# Side-chain substitutions in a minibinder against a YlbF family regulator

The starting design is a helical minibinder of 68 residues, modelled against a largely helical surface of a YlbF family regulator from a Kiritimatiellia bacterium.

Target sequence: MKKELPIANHSPVLQKTAELCQTILEQPAYLRMRDDIMAFLQNEEARAQYEDLCTLQENLHRKQDEGAVISDEEMEAFEQAEALFLASPQAVPFIEAQQSMHEIESEIMEYVRRTFELGRVPQESDFEGGSCGEGCGCHG

Starting binder sequence: SSRFRGLSPEELARRLRELRENFNSLRMIRAIRAYSRALREYGETDPEVLFRVYLAAYEAASPEDAAR

This is the structural model for those sequences.
Amino acid sequence: MKKELPIANHSPVLQKTAELCQTILEQPAYLRMRDDIMAFLQNEEARAQYEDLCTLQENLHRKQDEGAVISDEEMEAFEQAEALFLASPQAVPFIEAQQSMHEIESEIMEYVRRTFELGRVPQESDFEGGSCGEGCGCHG
Amino acid sequence: SSRFRGLSPEELARRLRELRENFNSLRMIRAIRAYSRALREYGETDPEVLFRVYLAAYEAASPEDAAR
Repeated sequence: MKKELPIANHSPVLQKTAELCQTILEQPAYLRMRDDIMAFLQNEEARAQYEDLCTLQENLHRKQDEGAVISDEEMEAFEQAEALFLASPQAVPFIEAQQSMHEIESEIMEYVRRTFELGRVPQESDFEGGSCGEGCGCHG
Repeated sequence: SSRFRGLSPEELARRLRELRENFNSLRMIRAIRAYSRALREYGETDPEVLFRVYLAAYEAASPEDAAR
């Protein structure tokens, strides 16, 4: 960090950003997310199952990228590992907590991005109509 | 019961990429390892401290750094 950047030291924007961050920490959604992640992390078996699942997922992804054939046995092994991981009571809340962190950050960043694009503070109507990604149904 | 059966090769590749992006698995694994190191190597037992270790490692991770 360069000390000769006065805006970084005393910016009114950074003061408001700090207030935003404090508001995030006070949201019930943040508190649930914290509890869900903590409960997951305390379950050593669930952590190991997640690592196994991710290893299988990366292998399938690599084979698809290379154009290699994925066997029925490989697909079944992945689905069995996924089922084993998801059977843990902490698994779904953990994944949802991580998604919620991403969603909070993304919404804030989109608000900021639209401010620069519009040259004014966005209103709710500036987000209507959805992006192609929201309306494409790519997630089933 | 397989949600991947019946997909064309192109559809399967798309769904696998979406799963990888949705899980962000490399960052989560790095963060889990940082948690485990704090717990086992440094003897940390305070759940709040361990949670902050997890989050700090998760936020600091990039695809290139996740293998560390």

The binder's N-terminal loop lies beside target Glu76, Glu79 and Glu82, and its first helix runs past target Leu60, His61 and Phe78. The second helix meets target Arg47, Tyr50 and Cys54, while the third sets aromatic side chains against target Ile37, Leu41 and Phe94.

All structures and effects described here come from computation, not from experiment. Each variant is made from, and compared with, the best design so far, called the reference. Substitutions always refer to the binder.

## 1. R5L/L16I/E18Q

Arg5 forms a salt bridge with target Glu76, Leu16 rests against target Leu60 and Gln64, and Glu18 has no lasting contact. Replacing all three is predicted to leave binding essentially unchanged, so the reference stays. None of the new residues engages the target steadily, suggesting that the lost contacts contribute little here.

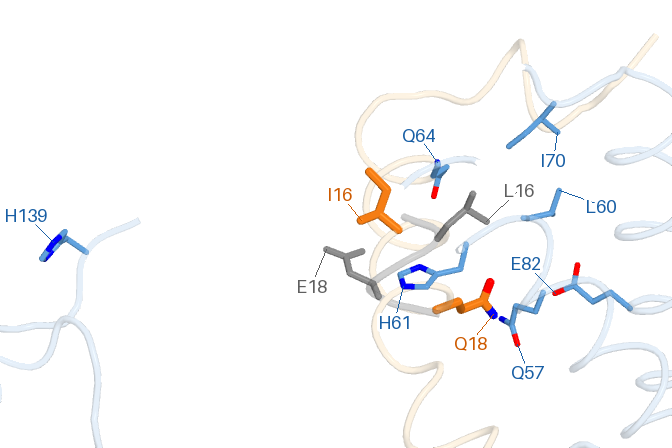
L16I and E18Q with target residues including Leu60 and Gln64; in close-ups, old side chains are gray, new ones orange and target residues blue. Only one of the repeated predictions is pictured each time, with dashes for its possible hydrogen bonds; some don't hold up in repeat predictions, and the text doesn't count them.

## 2. R3H

Arg3 pairs with target Glu82. Histidine is predicted to be harmless but no improvement. A backbone hydrogen bond to target Glu79 replaces the salt bridge and may offset its loss, although binder Leu16 and Leu19 also give up contacts.

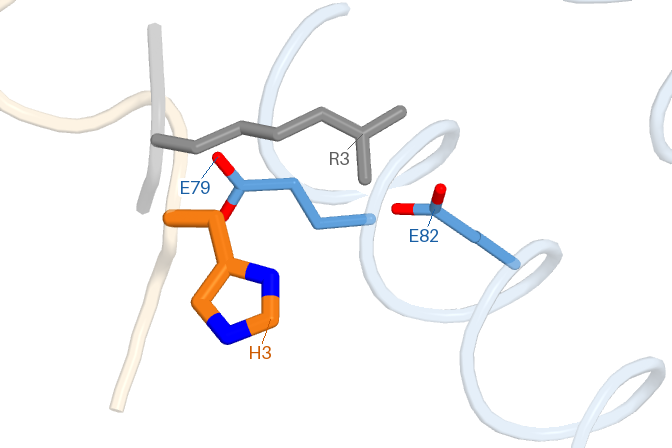
R3H with target Glu79 and Glu82.

## 3. R40A

Arg40 bridges to target Glu44 but lies near the like charge of target Arg47. Truncation is computed to be neutral. Ala40 makes no steady contact, so attraction and repulsion, perhaps of similar size, disappear together.

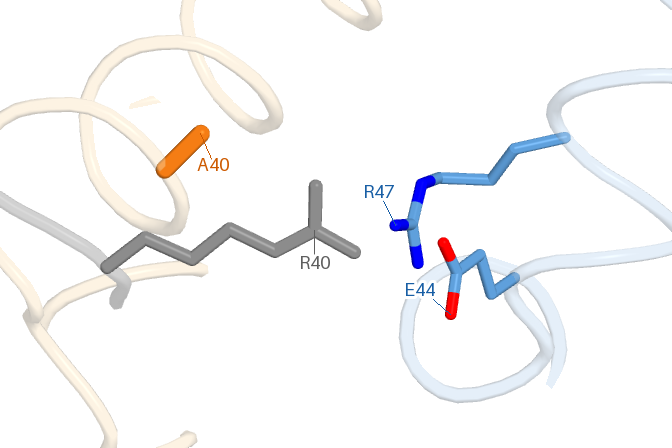
R40A with target Glu44 and Arg47.

## 4. I29R/S36Y/F51E

Ile29 touches target Cys54, Ser36 grazes target Arg47, and Phe51 lies against target Arg34, Ile37 and Met38. The variant is predicted to bind more weakly and is discarded. It cannot be placed reliably on the target, so its contacts are unknown. Putting charges at two nonpolar contacts is a plausible cause, but no substitution can be singled out.

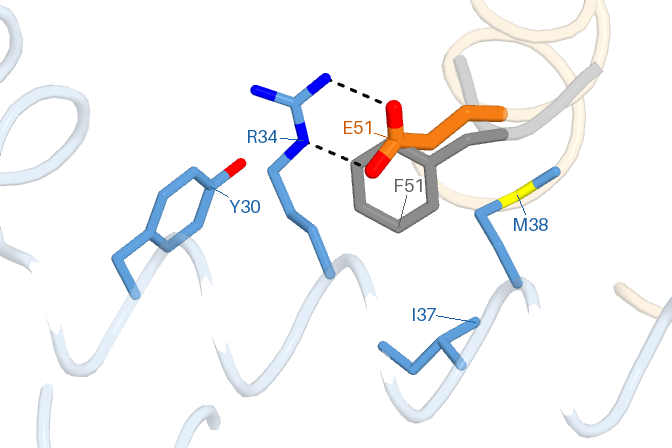
F51E with target Tyr30, Arg34, Ile37 and Met38.

## 5. L12K

Leu12 only brushes target Gln64, Ile70 and Met75. Lysine is predicted to strengthen binding, and this variant becomes the reference. Lys12 forms a salt bridge with target Asp72, hydrogen-bonds to the backbone of target Ile70, and lies along target Ile70 and Met75. Lysine probably suits this site because its hydrocarbon stem covers nonpolar surface while its amine reaches polar partners.

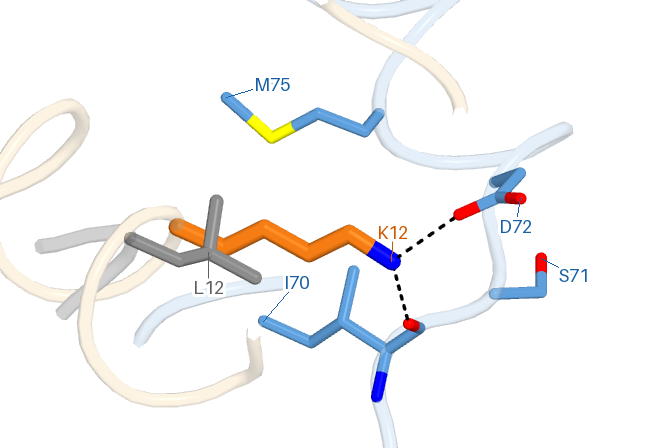
L12K with target Ile70, Asp72 and Met75, the old binder superposed on the new pose.

## 6. N24Y

Asn24, in the loop after the first helix, has no stable partner on the target. Tyrosine makes no appreciable difference to predicted binding and is not kept. Its ring does meet target Tyr50, Leu53 and Cys54, showing that added contact need not bring a computed gain.

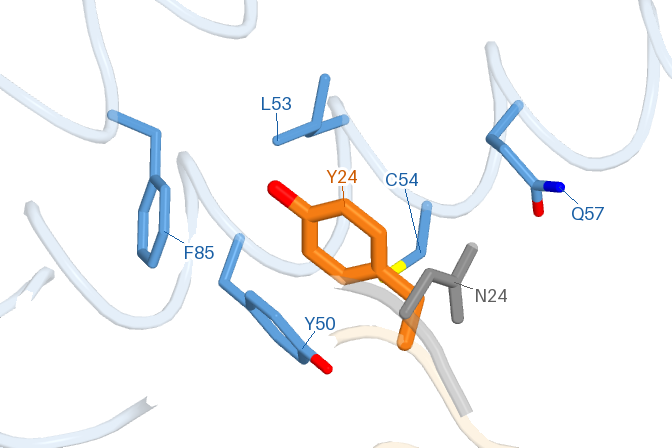
N24Y with target Tyr50, Leu53 and Cys54.

## 7. L19F/I29P/E64A

Leu19 contacts target Phe78, Ile29 contacts target Cys54, and Glu64 makes no persistent contact. Together the substitutions are computed to be neutral. Phe19 additionally reaches target Leu53, Cys54 and Gln57, Pro29 retains the cysteine contact, and Ala64 remains unengaged. Gains and costs could be cancelling, but this variant cannot separate them.

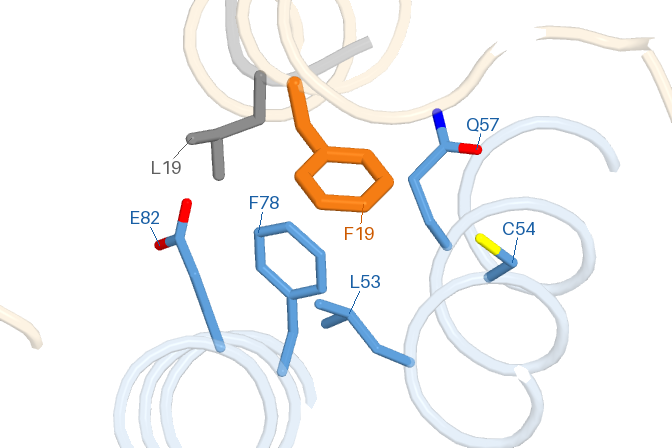
L19F with target Leu53, Cys54, Gln57 and Phe78.

## 8. A13E

Ala13 makes only glancing contact with target Gln64. Glutamate is predicted to be harmless, and the reference stands. Glu13 finds no steady partner, so its charge is probably accommodated by solvent.

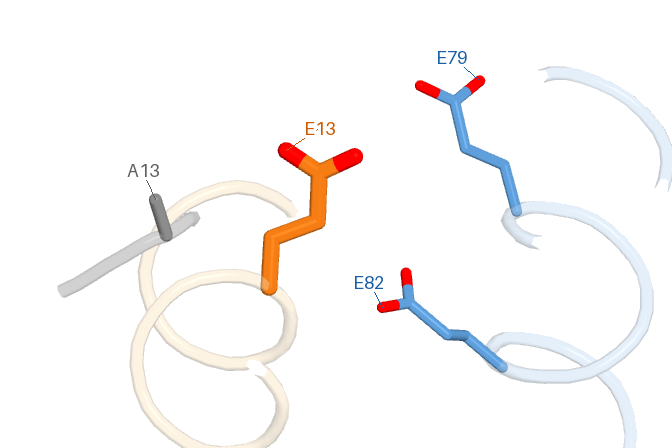
A13E with target Glu79 and Glu82, the old binder superposed on the new pose.

## 9. R20I/P47H/Y58D

Arg20 leans on target His61, Pro47 skims target Met38 and Gln42, and Tyr58 rests on target Gln98. This combination is predicted to impair binding severely and is dropped. Ile20 meets target Gln57, His47 meets target Gln42, and Asp58 hydrogen-bonds to target Gln98 and His102. Elsewhere, binder Tyr35 loses its hydrogen bond to the backbone of target Leu41. Exchanging a ring for a small carboxylate that is costly to desolvate may contribute, although the other substitutions could also be responsible.

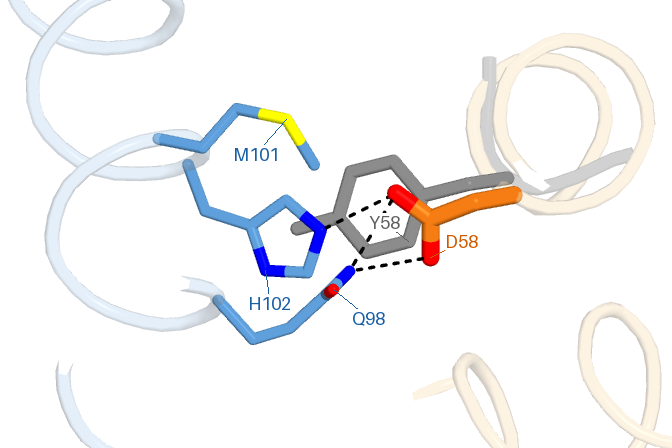
Y58D with target Gln98, Met101 and His102.

## 10. R20Q

Arg20, which adjoins target His61, is now replaced alone. With glutamine, predicted binding is about the same. Gln20 lies against target Gln57 instead, suggesting that this position does not require a positive charge.

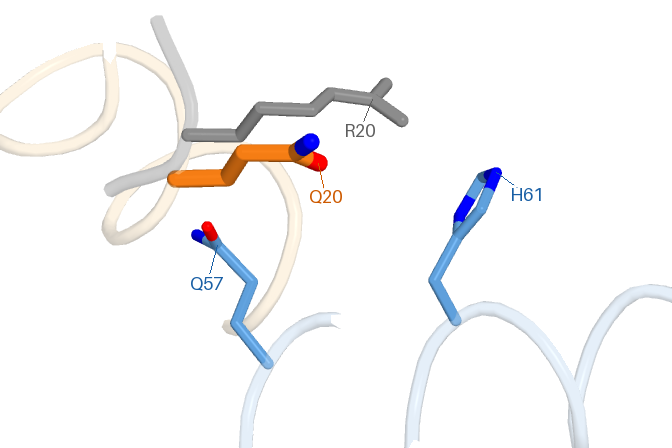
R20Q with target Gln57 and His61.

## 11. L39N

Leu39 is in marginal contact with target Glu44 and Arg47. Asparagine is computed to be neither favorable nor unfavorable. It has no lasting contact, consistent with a peripheral position where leucine buries little surface.

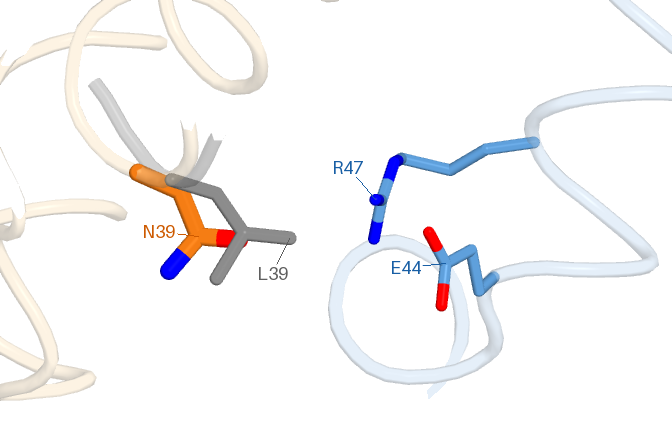
L39N with target Glu44 and Arg47.

## 12. R20K

Here Arg20, beside target His61, is exchanged for another basic residue. The variant is predicted to bind about as tightly as the reference, which is retained. Lys20 touches both target Gln57 and His61; long polar side chains appear largely interchangeable here.

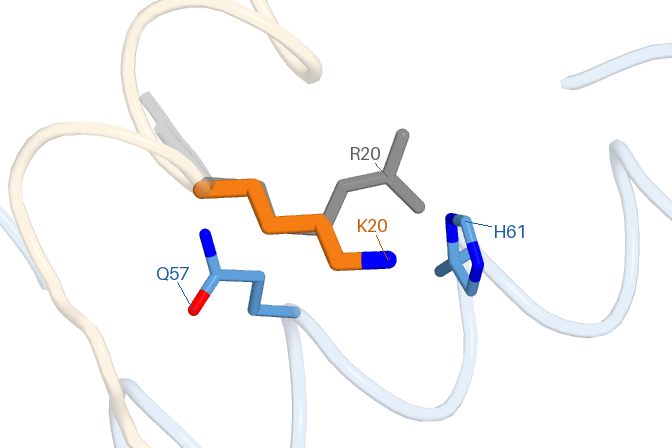
R20K with target Gln57 and His61.

## 13. R33G

Arg33, in the second helix, just reaches target Thr55. Glycine is predicted to weaken binding and is not adopted. Gly33 has no steady contact, but so small a loss hardly explains the result. Glycine's flexibility may destabilize a helix that carries several interface residues.

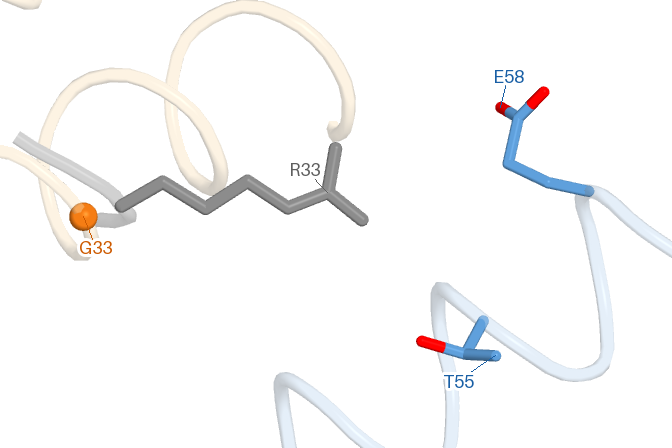
R33G with target Thr55 and Glu58.

## 14. I32V

Ile32 sits against target Phe40, Tyr50 and Glu51. Shortening it to valine is computed to be favorable, giving a new reference that also carries L12K. Val32 contacts target Arg47, Tyr50 and Glu51, while binder Arg33 and Ser36 gain hydrogen bonds to target Thr55 and Arg47, respectively. The smaller side chain may let the helix settle into a better position.

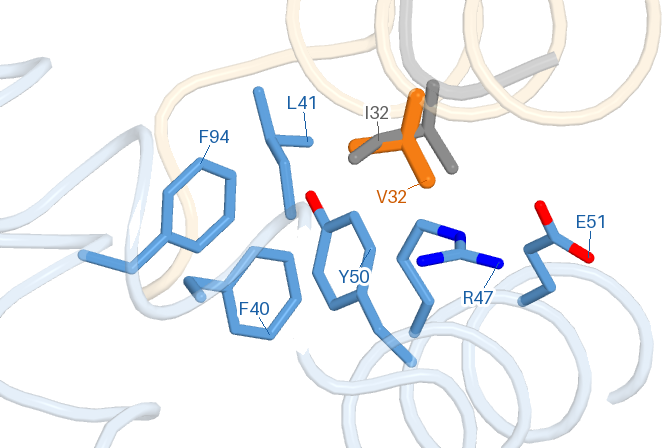
I32V with target Phe40, Arg47, Tyr50 and Glu51.

## 15. F4W/L19F/N24Y

In the current reference, Phe4 has no steady contact, Leu19 meets target Leu53, Gln57 and Phe78, and Asn24 grazes target His102. The triple variant is predicted to bind more tightly and becomes the reference. Trp4 covers target Asp72, Met75 and Glu79, hydrogen-bonding to the last. Phe19 extends to target Glu82, and Tyr24 lies against target Cys54 and Glu58, hydrogen-bonding to the glutamate.

Tryptophan and tyrosine can both bury surface and donate a hydrogen bond, which plausibly suits these partly acidic patches. L19F and N24Y appeared earlier in neutral variants, but the background has since changed, so the gain cannot be assigned to F4W alone.

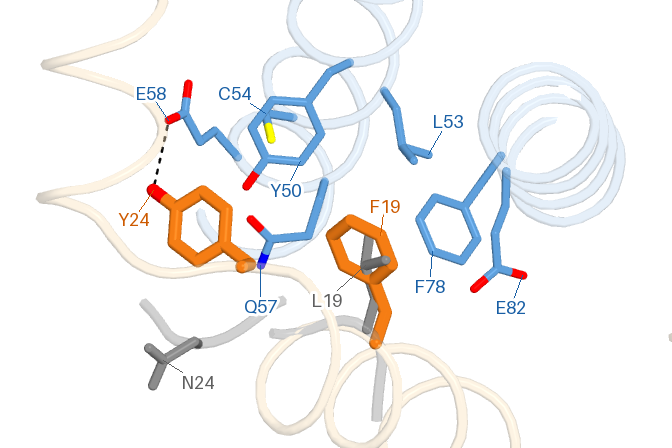
L19F and N24Y with target Leu53, Cys54, Gln57, Glu58, Phe78 and Glu82.

## 16. E59Y

Glu59 lies near the like charge of target Glu105. Tyrosine is predicted to have little effect and is not carried forward. It only skims target Gln98, Met101 and Glu105, suggesting that neither the old repulsion nor the new contact matters much.

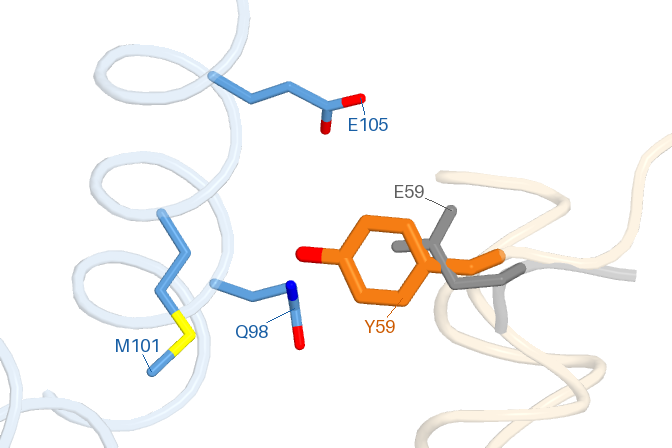
E59Y with target Gln98, Met101 and Glu105.

## 17. N22R

Asn22 makes a backbone hydrogen bond to target Gln99. Arginine is computed to be neutral, leaving the reference in place. The bond persists, as expected if it does not rely on the binder's side chain, and the loss of salt bridges at binder Arg15 and Arg40 carries no evident net cost.

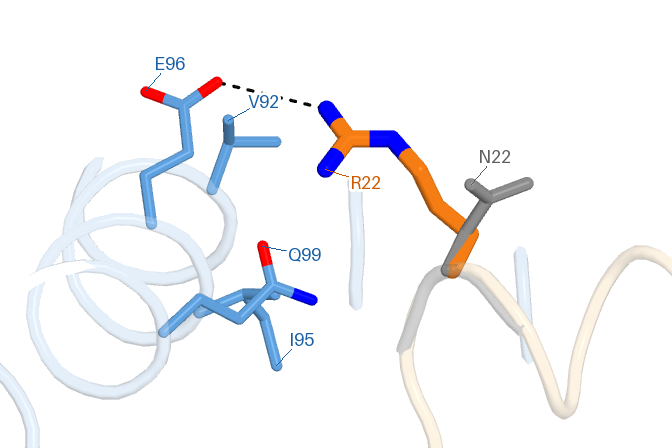
N22R with target Ile95, Glu96 and Gln99.

## The final design and the preferences of the target

The best design carries F4W/L12K/L19F/N24Y/I32V. It is predicted to bind far more tightly than the starting design, with a confidently modelled interface.

Final binder sequence: SSRWRGLSPEEKARRLREFRENFYSLRMIRAVRAYSRALREYGETDPEVLFRVYLAAYEAASPEDAAR

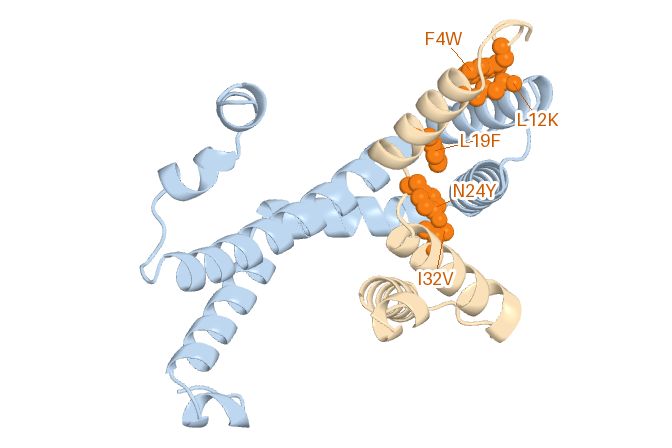
The final complex, with the target pale blue, the binder pale orange and side chains that differ from the start as orange spheres.

The predictions favor lysine at binder position 12, reaching target Asp72 and the Ile70 backbone, and the compact valine at position 32, against target Tyr50. As a group, they favor aromatics at positions 4, 19 and 24, with hydrogen-bond donors facing target Glu79 and Glu58. Binder Phe23, Met28, Phe51 and Tyr54 supply further packing across target Ile37, Leu41, Phe94 and Ile95, although their individual contributions are untested.

Position 20 accepts several long polar side chains, and positions 13, 22, 39, 40 and 59 tolerate the changes tried without predicted benefit. The predictions disfavor glycine at position 33. Less certainly, since these changes came only in combinations, they argue against charges replacing Ile29, Phe51 or Tyr58. Overall, they favor a binder with intact helices, well-fitted nonpolar contacts, and donors that reach the target's acidic side chains.